# Fitting a nanobody around a tyrosine on an NfeD-like domain

Let's begin with a tyrosine. It sits in a loop, right beside an aspartate, offering a binder an aromatic ring and a negative charge side by side. It belongs to our target, an NfeD-like C-terminal domain-containing protein from Cyanobacteriota.

Here is the target sequence: MAFTTQVELFNRPGKARVERPIQPDQQGRVFYGGTYWPARFYDSAEFVNTEVASQLSVVGRQGITLLVAPLMAAVCNL

And here is our starting nanobody: QVQLQESGGGLVQAGGSLRLSCAVSGSISNLKRVGWYRQAPGKQREFVASIAGIGIIKYRDSVKGRFTISRDNAKNTVYLQMNSLKPEDTAVYYCNAERFSDTNPFGTDNYWGQGTQVTVSS

Folding the sequences together gives this model.
């Protein structure tokens, strides 16, 4: 039986600073809460430029990996 | 496994309103997004609206301002309020749920309901 790690969503998003850029299909690294964390996008379809030192919203986590989204998480039109 | 049950479809005159419901049950932990797609005869299925677990809402441009998606977490139900309906909104409306994959942190599993017919007469 595969053990699955639950996604925990935060009621109030935090802010993190990009240390290693995040890719749609590869974890990056962010500074958050005084230390560094692996991070990936909550929704990789919402990928934005994640240059070093840019800020992202921390919206949740899965295990030790933070889930991040753009600070301006606006409604995306299709 | 996630089960989706749509309801609320029907026949309505142009300018009218309908409210669709999608009851979500089963293994609903780790849901990423729930949304609505539609398919008219002879056309490809098209995105209508979605709501993410983190609250981000998206709409197809042609329905923006007329349709409103919302979620009731206590009932595990997602709603699509459709106002100012037009004949071109006639389609089978499908509920879709994306769930984060249990085995691939970058993947998702997709689940579909059986659909509910919406018919808008002129």
């Amino acid at each position: 039986m595969a053990f699955t790690t639950q996604v925990e969503l935060f009621n109030r998003p935090g802010k993190a600073r990009v240390e290693r850029p995040i890719q749609p299909d590869q974890q990056g690294r962010v500074f958050y809460g005084g230390t560094y964390w692996p991070a990936r996008f909550y929704d990789s379809a919402e990928f934005v430029n994640t240059e070093v030192a840019s800020q992202l919203s921390v919206v949740g986590r899965q295990g030790i990996t933070l889930l991040v989204a753009p600070l301006m998480a606006a409604v995306c039109n299709l | 496994q996630v089960q989706l049950q749509e309801s609320g479809g029907g026949l309505v005159q142009a300018g009218g309103s309908l409210r669709l419901s999608c009851a979500v049950s089963g293994s609903i932990s780790n849901l990423k997004r729930v949304g609505w797609y539609r398919q008219a005869p002879g056309k490809q299925r098209e995105f209508v609206a979605s709501i993410a677990g983190i609250g981000i809402i998206k709409y197809r441009d042609s329905v923006k301002g007329r349709f409103t998606i919302s979620r009731d977490n206590a009932k595990n139900t997602v709603y699509l309020q459709m106002n100012s309906l037009k004949p071109e909104d006639t389609a089978v409306y499908y509920c879709n749920a994306e769930r984060f994959s249990d085995t691939n942190p970058f993947g998702t599993d997709n689940y579909w309901g059986q659909g509910t017919q919406v018919t808008v007469s002129s």

Every structure and outcome we discuss is computed, with nothing measured at the bench. Numbering is sequential along each chain, with no antibody scheme.

Our tyrosine is target Tyr42, and its neighbour is Asp43. All three of the binder's CDR loops start in contact with that tyrosine. We build each mutant on the best design so far and compare the two.

## L31F + K32V

In CDR1, binder Leu31 grazes target Tyr42. Binder Lys32 packs against Tyr42 and Asp43, with a backbone hydrogen bond to the first and a salt bridge to the second.

Predicted affinity decreases, and no reliable pose emerges. Valine cannot form that salt bridge, a plausible cost, though Phe31 may contribute. We keep the starting design.

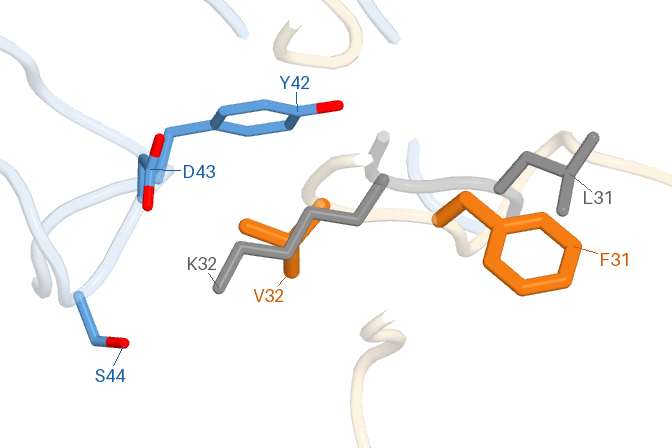
K32V and L31F near target Tyr42, Asp43 and Ser44, with old side chains gray, new ones orange and target residues blue. In every panel, a dashed line is a polar contact in that particular model; only those that persist from model to model count as bonds in the text.

## A52L + G53V

In CDR2, binder Ala52 only brushes target Tyr42, while Gly53 makes a backbone hydrogen bond to it.

This time predicted affinity increases. The pose shifts, with Leu52 lying against target Tyr42 and Asp43, and Val53 against target Leu9. The larger side chains probably bury more nonpolar surface. We carry both forward.

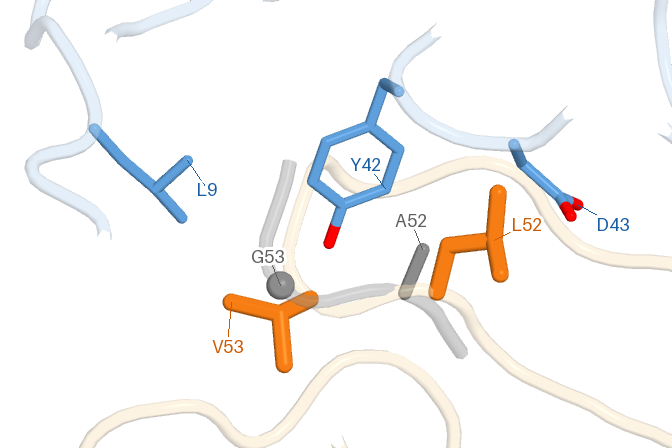
G53V and A52L beside target Leu9, Tyr42 and Asp43.

## K32L + I54Y + S101Q + D102Y

Binder Lys32 pairs with target Asp43, and Ile54 rests on target Leu9, Tyr42 and Val59. In CDR3, Ser101 has no lasting contact and Asp102 skims target Phe3.

We see a large decrease in predicted affinity, with no dependable pose. Losing the charge at 32 or crowding the patch at 54 could each be responsible. We discard all four.

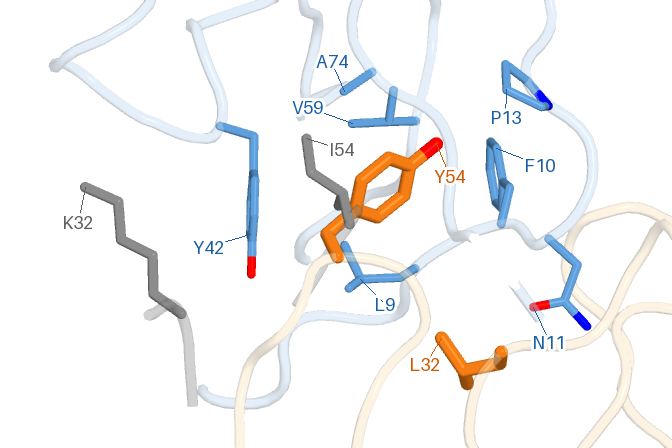
I54Y and K32L with target Leu9, Tyr42 and Val59.

## N30V + L52V + V53A + I54L

Binder Asn30 touches target Gln6 and Val7, hydrogen-bonding to the latter's backbone. Binder Leu52, Val53 and Ile54 together cover target Leu9, Tyr42, Asp43 and Val59.

Predicted affinity decreases sharply, and the placement is uncertain. Shortening 52 and 53 may undo the recent packing, but we cannot separate the four changes. None stays.

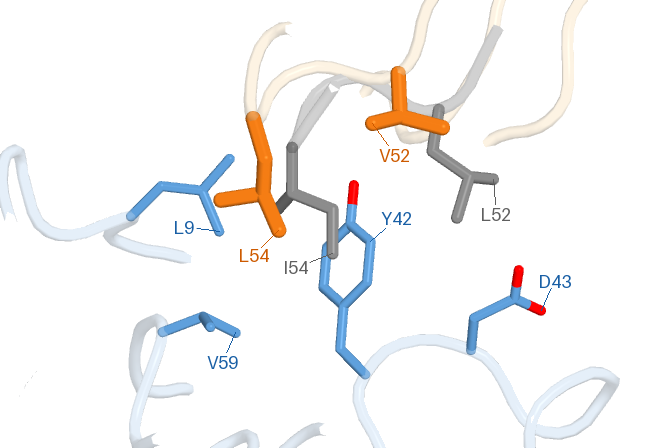
I54L and L52V among target Leu9, Tyr42, Asp43 and Val59.

## I56F + I57L

In the best design so far, neither of these CDR2 isoleucines keeps hold of the target.

The result is an increase in predicted affinity. Phe56 reaches target Phe47, Ala69 and Pro70, and binder Leu52 also picks up Phe47. Leu57 still has no stable contact, so the ring settling onto a hydrophobic patch is the likelier explanation. Both mutations stay.

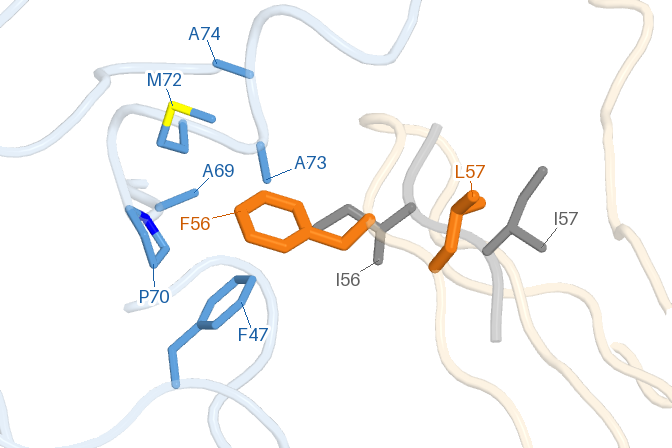
I56F and I57L near target Phe47, Ala69 and Pro70.

## K32D + L52R + F100I + F106I

Binder Lys32 and Leu52 both meet target Tyr42 and Asp43. Binder Phe100 lies on target Val7 and Tyr42, and Phe106 on target Pro24, Asp25, Gln26 and Arg40.

Predicted affinity decreases steeply, leaving no trustworthy pose. Asp32 would face another negative charge, and two packing rings disappear, so we have several suspects. We set this mutant aside.

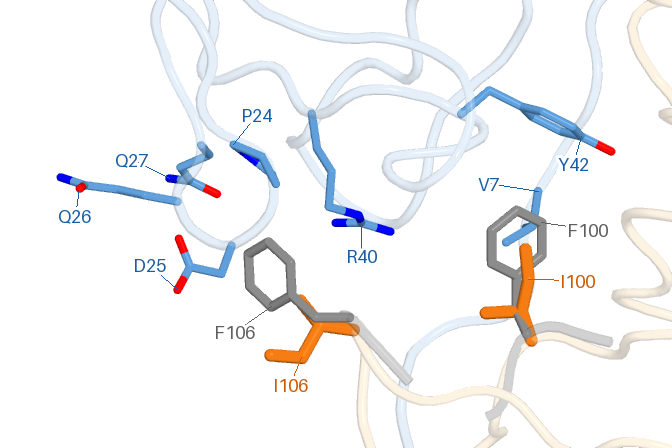
F100I and F106I, overlaid on the earlier pose, with target Val7, Asp25, Arg40 and Tyr42.

## L31I + F56W + F100Y + D102E

Binder Leu31 is at the edge of target Tyr42, Phe56 sits on the target's Phe47 patch, and Phe100 touches target Val7 and Tyr42. Asp102 now makes a backbone hydrogen bond to target Thr4.

The decrease in predicted affinity is large, and no convincing pose appears. Each swap is chemically conservative, but the bigger, more polar rings may fit poorly. We keep none.

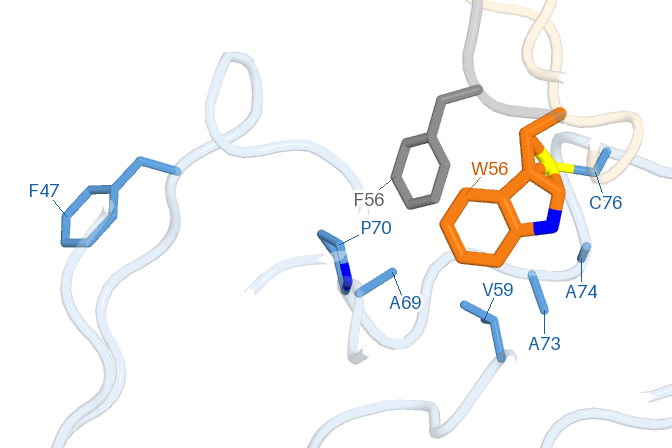
F56W beside target Phe47, Val59, Ala69 and Pro70.

## L31K + L52N + P105N + F106Y

Binder Leu31 grazes target Tyr42, and Leu52 packs against target Tyr42, Asp43 and Phe47. Binder Pro105 has a backbone hydrogen bond to target Arg40, which Phe106 also touches.

Predicted affinity decreases greatly, with the pose unresolved. Every change adds polarity, which may be especially costly between the aromatic rings around position 52. We drop them all.

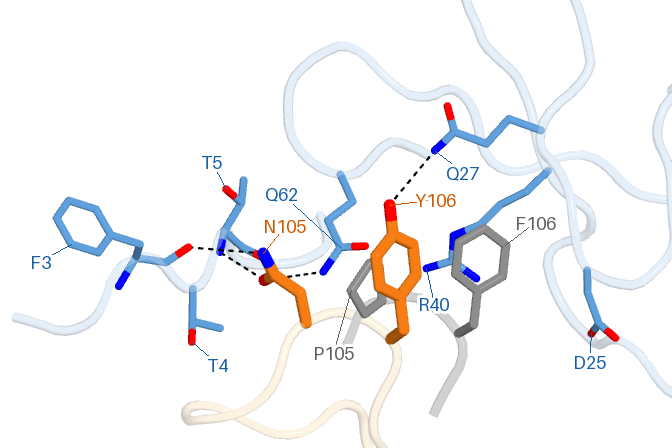
P105N and F106Y near target Asp25, Gln27, Arg40 and Gln62.

## V53A + G55S + F56Y + F100D

Binder Val53 now only skims target Leu9 and Tyr42, and Gly55 brushes target Cys76. Binder Phe56 and Phe100 occupy their hydrophobic patches, at target Phe47 and Val7 respectively.

A heavy decrease in predicted affinity follows, without a credible pose. Putting an aspartate against nonpolar surface is one likely penalty. The best design so far stands.

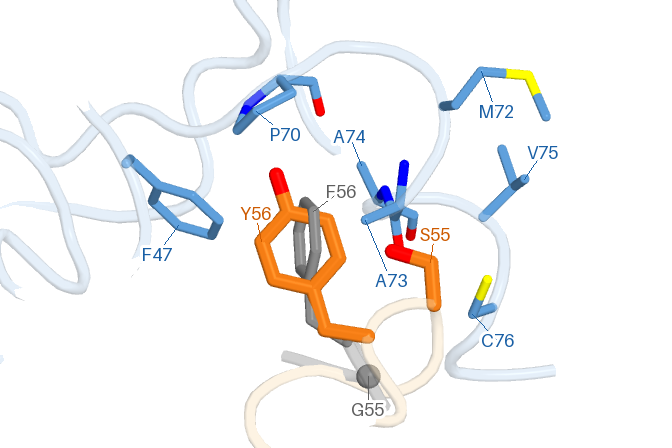
F56Y and G55S, superimposed on the earlier pose, with target Phe47, Pro70 and Cys76.

## L52V + P105L

Binder Leu52 spans target Tyr42, Asp43 and Phe47, while Pro105 makes its backbone hydrogen bond to target Arg40.

Predicted affinity decreases substantially. Val52 reaches only Tyr42, and Leu105 trades the Arg40 bond for packing on target Gln62. Binder Phe106 leaves target Asp25 and Gln26 for Gln62 and Thr65. Both a shorter reach and a displaced CDR3 plausibly hurt, and we keep neither mutation.

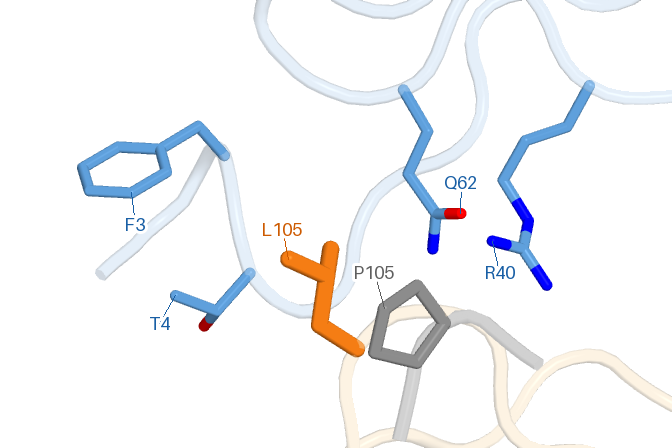
P105L with target Phe3, Thr4, Arg40 and Gln62.

## S29Y + R33S + L52I + N104L

Binder Ser29 and Asn104 lightly touch target Gln6 and Thr4, respectively. Binder Arg33 forms salt bridges with target Asp43 and Glu46, close to where Leu52 packs.

Here predicted affinity decreases a great deal, and no pose is well defined. Serine cannot balance those acids, which may explain part of the loss. Nothing carries over.

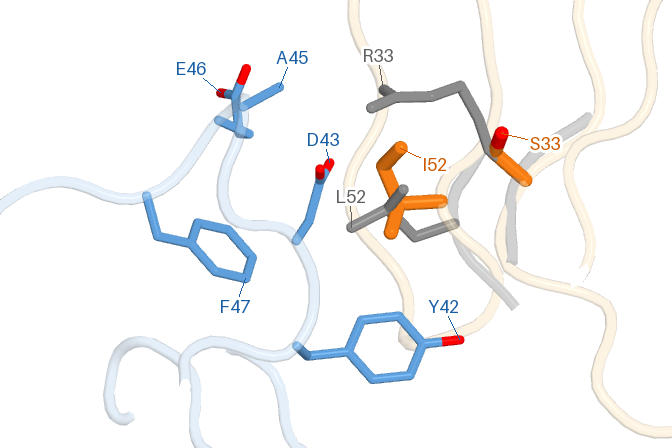
L52I and R33S near target Tyr42, Asp43, Glu46 and Phe47.

## P105R + F106W

At the tip of CDR3, binder Pro105 bonds through the backbone to target Arg40, and Phe106 lies across target Pro24, Asp25, Gln26 and Arg40.

Predicted affinity increases. Arg105 keeps the backbone bond and adds a hydrogen bond to target Thr65, while Trp106 covers target Asp25, Gln26, Gln27 and Arg40. The added bond and broader ring seem to outweigh having Arg105 near the target's positive Arg40. We adopt both.

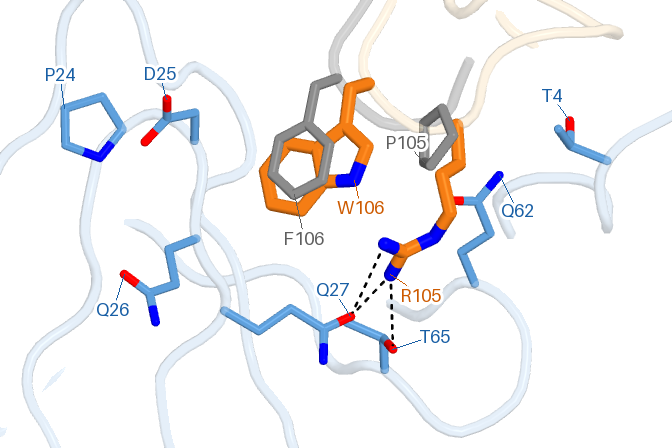
F106W and P105R among target Asp25, Gln26, Gln27 and Thr65.

## S29D + L31F + L52I + S101G

Binder Ser29 and Ser101 make no regular contact, Leu31 grazes target Tyr42, and Leu52 now packs on target Tyr42 and Phe47.

We get a large decrease in predicted affinity. Ile52 keeps both rings and adds target Glu46, but the pose shifts. Binder Lys32 loses its backbone bond to Tyr42, Ile54 loses target Leu9, Phe56 loses target Val75, and Glu98 approaches the like-charged target Asp43. Those distributed costs probably dominate, so we reject the set.

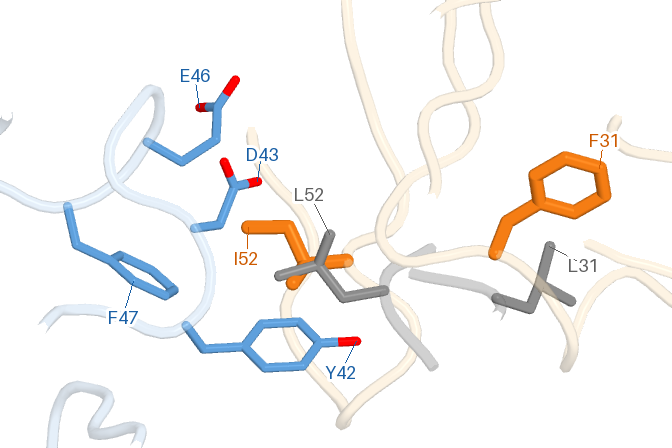
L52I and L31F beside target Tyr42, Asp43, Glu46 and Phe47.

## F56N + T103S

Binder Phe56 now nestles among target Phe47, Ala69, Pro70, Met72 and Val75. Thr103 has no persistent partner.

Predicted affinity decreases markedly. Asn56 hydrogen-bonds to target Glu46, and Ser103 brushes target Thr5. Meanwhile binder Leu52 exchanges Phe47 for target Asp43, and Lys58 loses its salt bridge to Glu46. A hydrogen bond appears to be poor compensation for an emptied hydrophobic patch. We revert both.

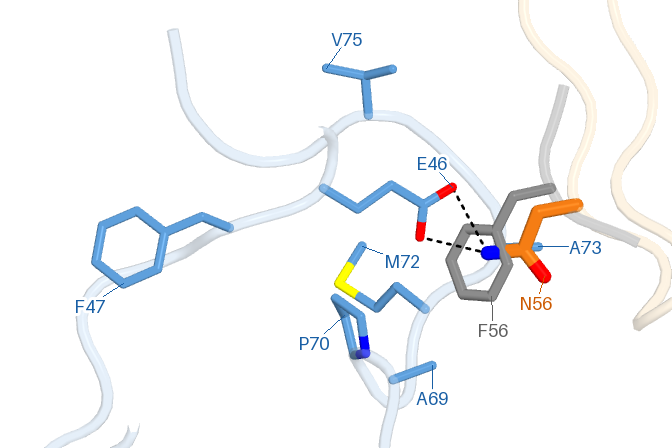
F56N with target Glu46, Phe47, Pro70, Met72 and Val75.

## R105Y + W106P

Binder Arg105 hydrogen-bonds to target Arg40 and Thr65, and Trp106 covers target Asp25 through Gln27, plus Arg40.

The mutant shows a steep decrease in predicted affinity. Tyr105 packs on target Arg40 and Gln62 without those bonds, and Pro106 hardly reaches Arg40. Proline presumably cannot replace so broad a ring. Arginine and tryptophan remain.

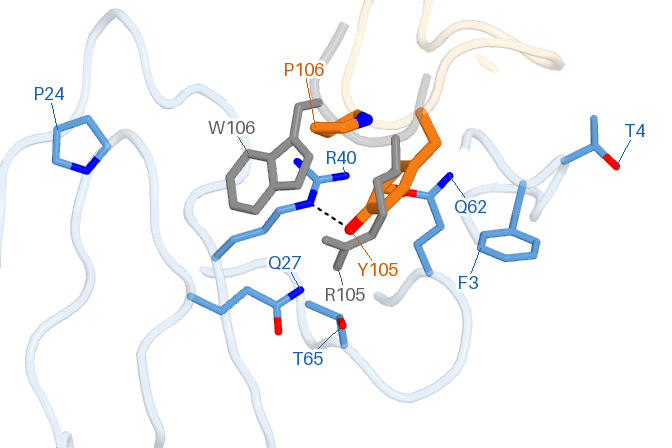
R105Y and W106P near target Gln27, Arg40, Gln62 and Thr65.

## K32M + I54E + T103Y + R105Y

Binder Lys32 holds target Asp43, Ile54 lies on target Leu9, Tyr42 and Val59, and Arg105 bonds to target Arg40 and Thr65. Thr103 is unengaged.

Predicted affinity decreases strongly, and we have no reliable pose. Removing a salt bridge and placing a charge on a hydrophobic patch are both plausible causes. All four are dropped.

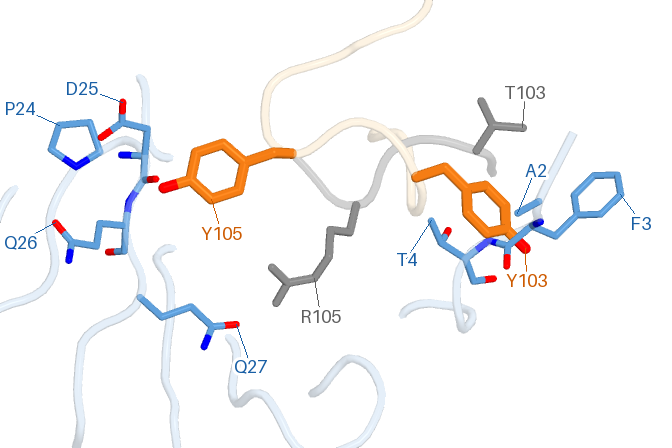
R105Y and T103Y, laid over the earlier pose, with target Phe3, Thr4, Asp25 and Gln27.

## I54L + S101M

Binder Ile54 packs against target Leu9, Tyr42 and Val59, while Ser101 has no consistent contact.

Predicted affinity decreases by a wide margin, with no settled pose. Isoleucine's particular branching may matter, or methionine may disturb CDR3; the contacts do not tell us. Neither change stays.

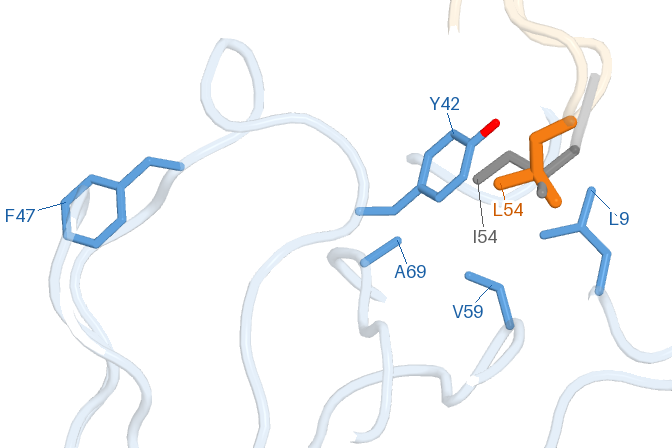
I54L among target Leu9, Tyr42, Phe47 and Val59.

## N30L + L52M + D102Q + N104Q

Binder Asn30 now just grazes target Gln6 and Val7, and Leu52 packs on target Tyr42 and Phe47. Asp102 skims target Phe3, and Asn104 has no steady partner.

Predicted affinity increases. Met52 extends across target Tyr42, Asp43, Glu46 and Phe47. Gln102 packs on target Phe3 and Gln6, with backbone hydrogen bonds to Thr4 and Gln6. Leu30 has no lasting contact, and Gln104 only brushes Thr4.

Elsewhere, binder Phe100 gains target Leu67, and Arg105 moves its backbone bond from target Arg40 to Gln62, easing a likely repulsion. Against that, binder Ile54 loses target Leu9, and Glu98 nears target Asp43. Met52 and Gln102 look like the main contributors, though neither is tested alone. We keep all four.

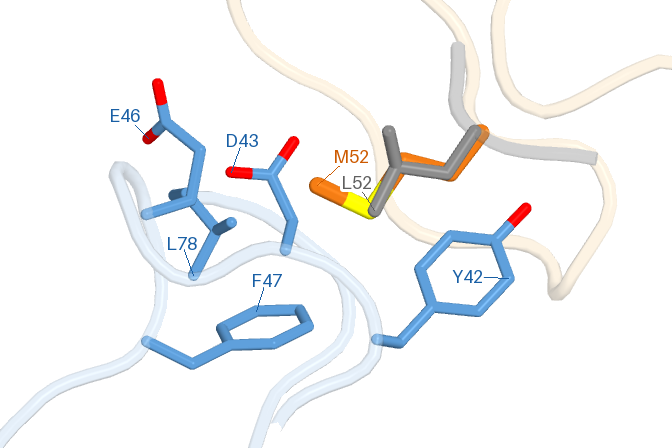
L52M beside target Tyr42, Asp43, Glu46 and Phe47.

## The resulting design

That mutant is our best overall, with a confidently modelled interface and a large increase in predicted affinity over the start. It carries N30L + A52M + G53V + I56F + I57L + D102Q + N104Q + P105R + F106W.

Here is its sequence: QVQLQESGGGLVQAGGSLRLSCAVSGSISLLKRVGWYRQAPGKQREFVASIMVIGFLKYRDSVKGRFTISRDNAKNTVYLQMNSLKPEDTAVYYCNAERFSQTQRWGTDNYWGQGTQVTVSS

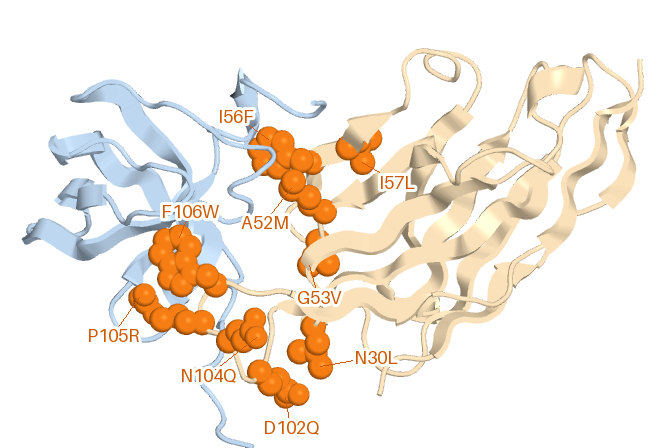
The whole final complex, with the target pale blue, the binder pale orange and side chains that differ from the start as orange spheres.

## What this target wants

Let's return to target Tyr42. The predictions favor surrounding it with hydrophobic side chains: a long one at binder position 52, methionine or leucine, with isoleucine at 54 and phenylalanine at 100. Next door, they favor positive charges, with binder Lys32 and Arg33 facing target Asp43, and binder Lys58 facing target Glu46.

Further out, they favor phenylalanine at binder position 56, on the patch around target Phe47. In CDR3, they favor Gln102 along the target's N-terminal segment, Arg105 bonding to target Gln27, Gln62 and Thr65, and Trp106 across the target's Asp25 to Gln27 loop and Arg40.

They disfavor removing the positive charges at binder positions 32 and 33, putting polar residues at 52, 54, 56 or 100, and shrinking 52 or 106. Even similar side chains at 54 and 56 appear only in mutants predicted to bind far more weakly. Since every mutant combines changes, these preferences remain inferences from whole designs.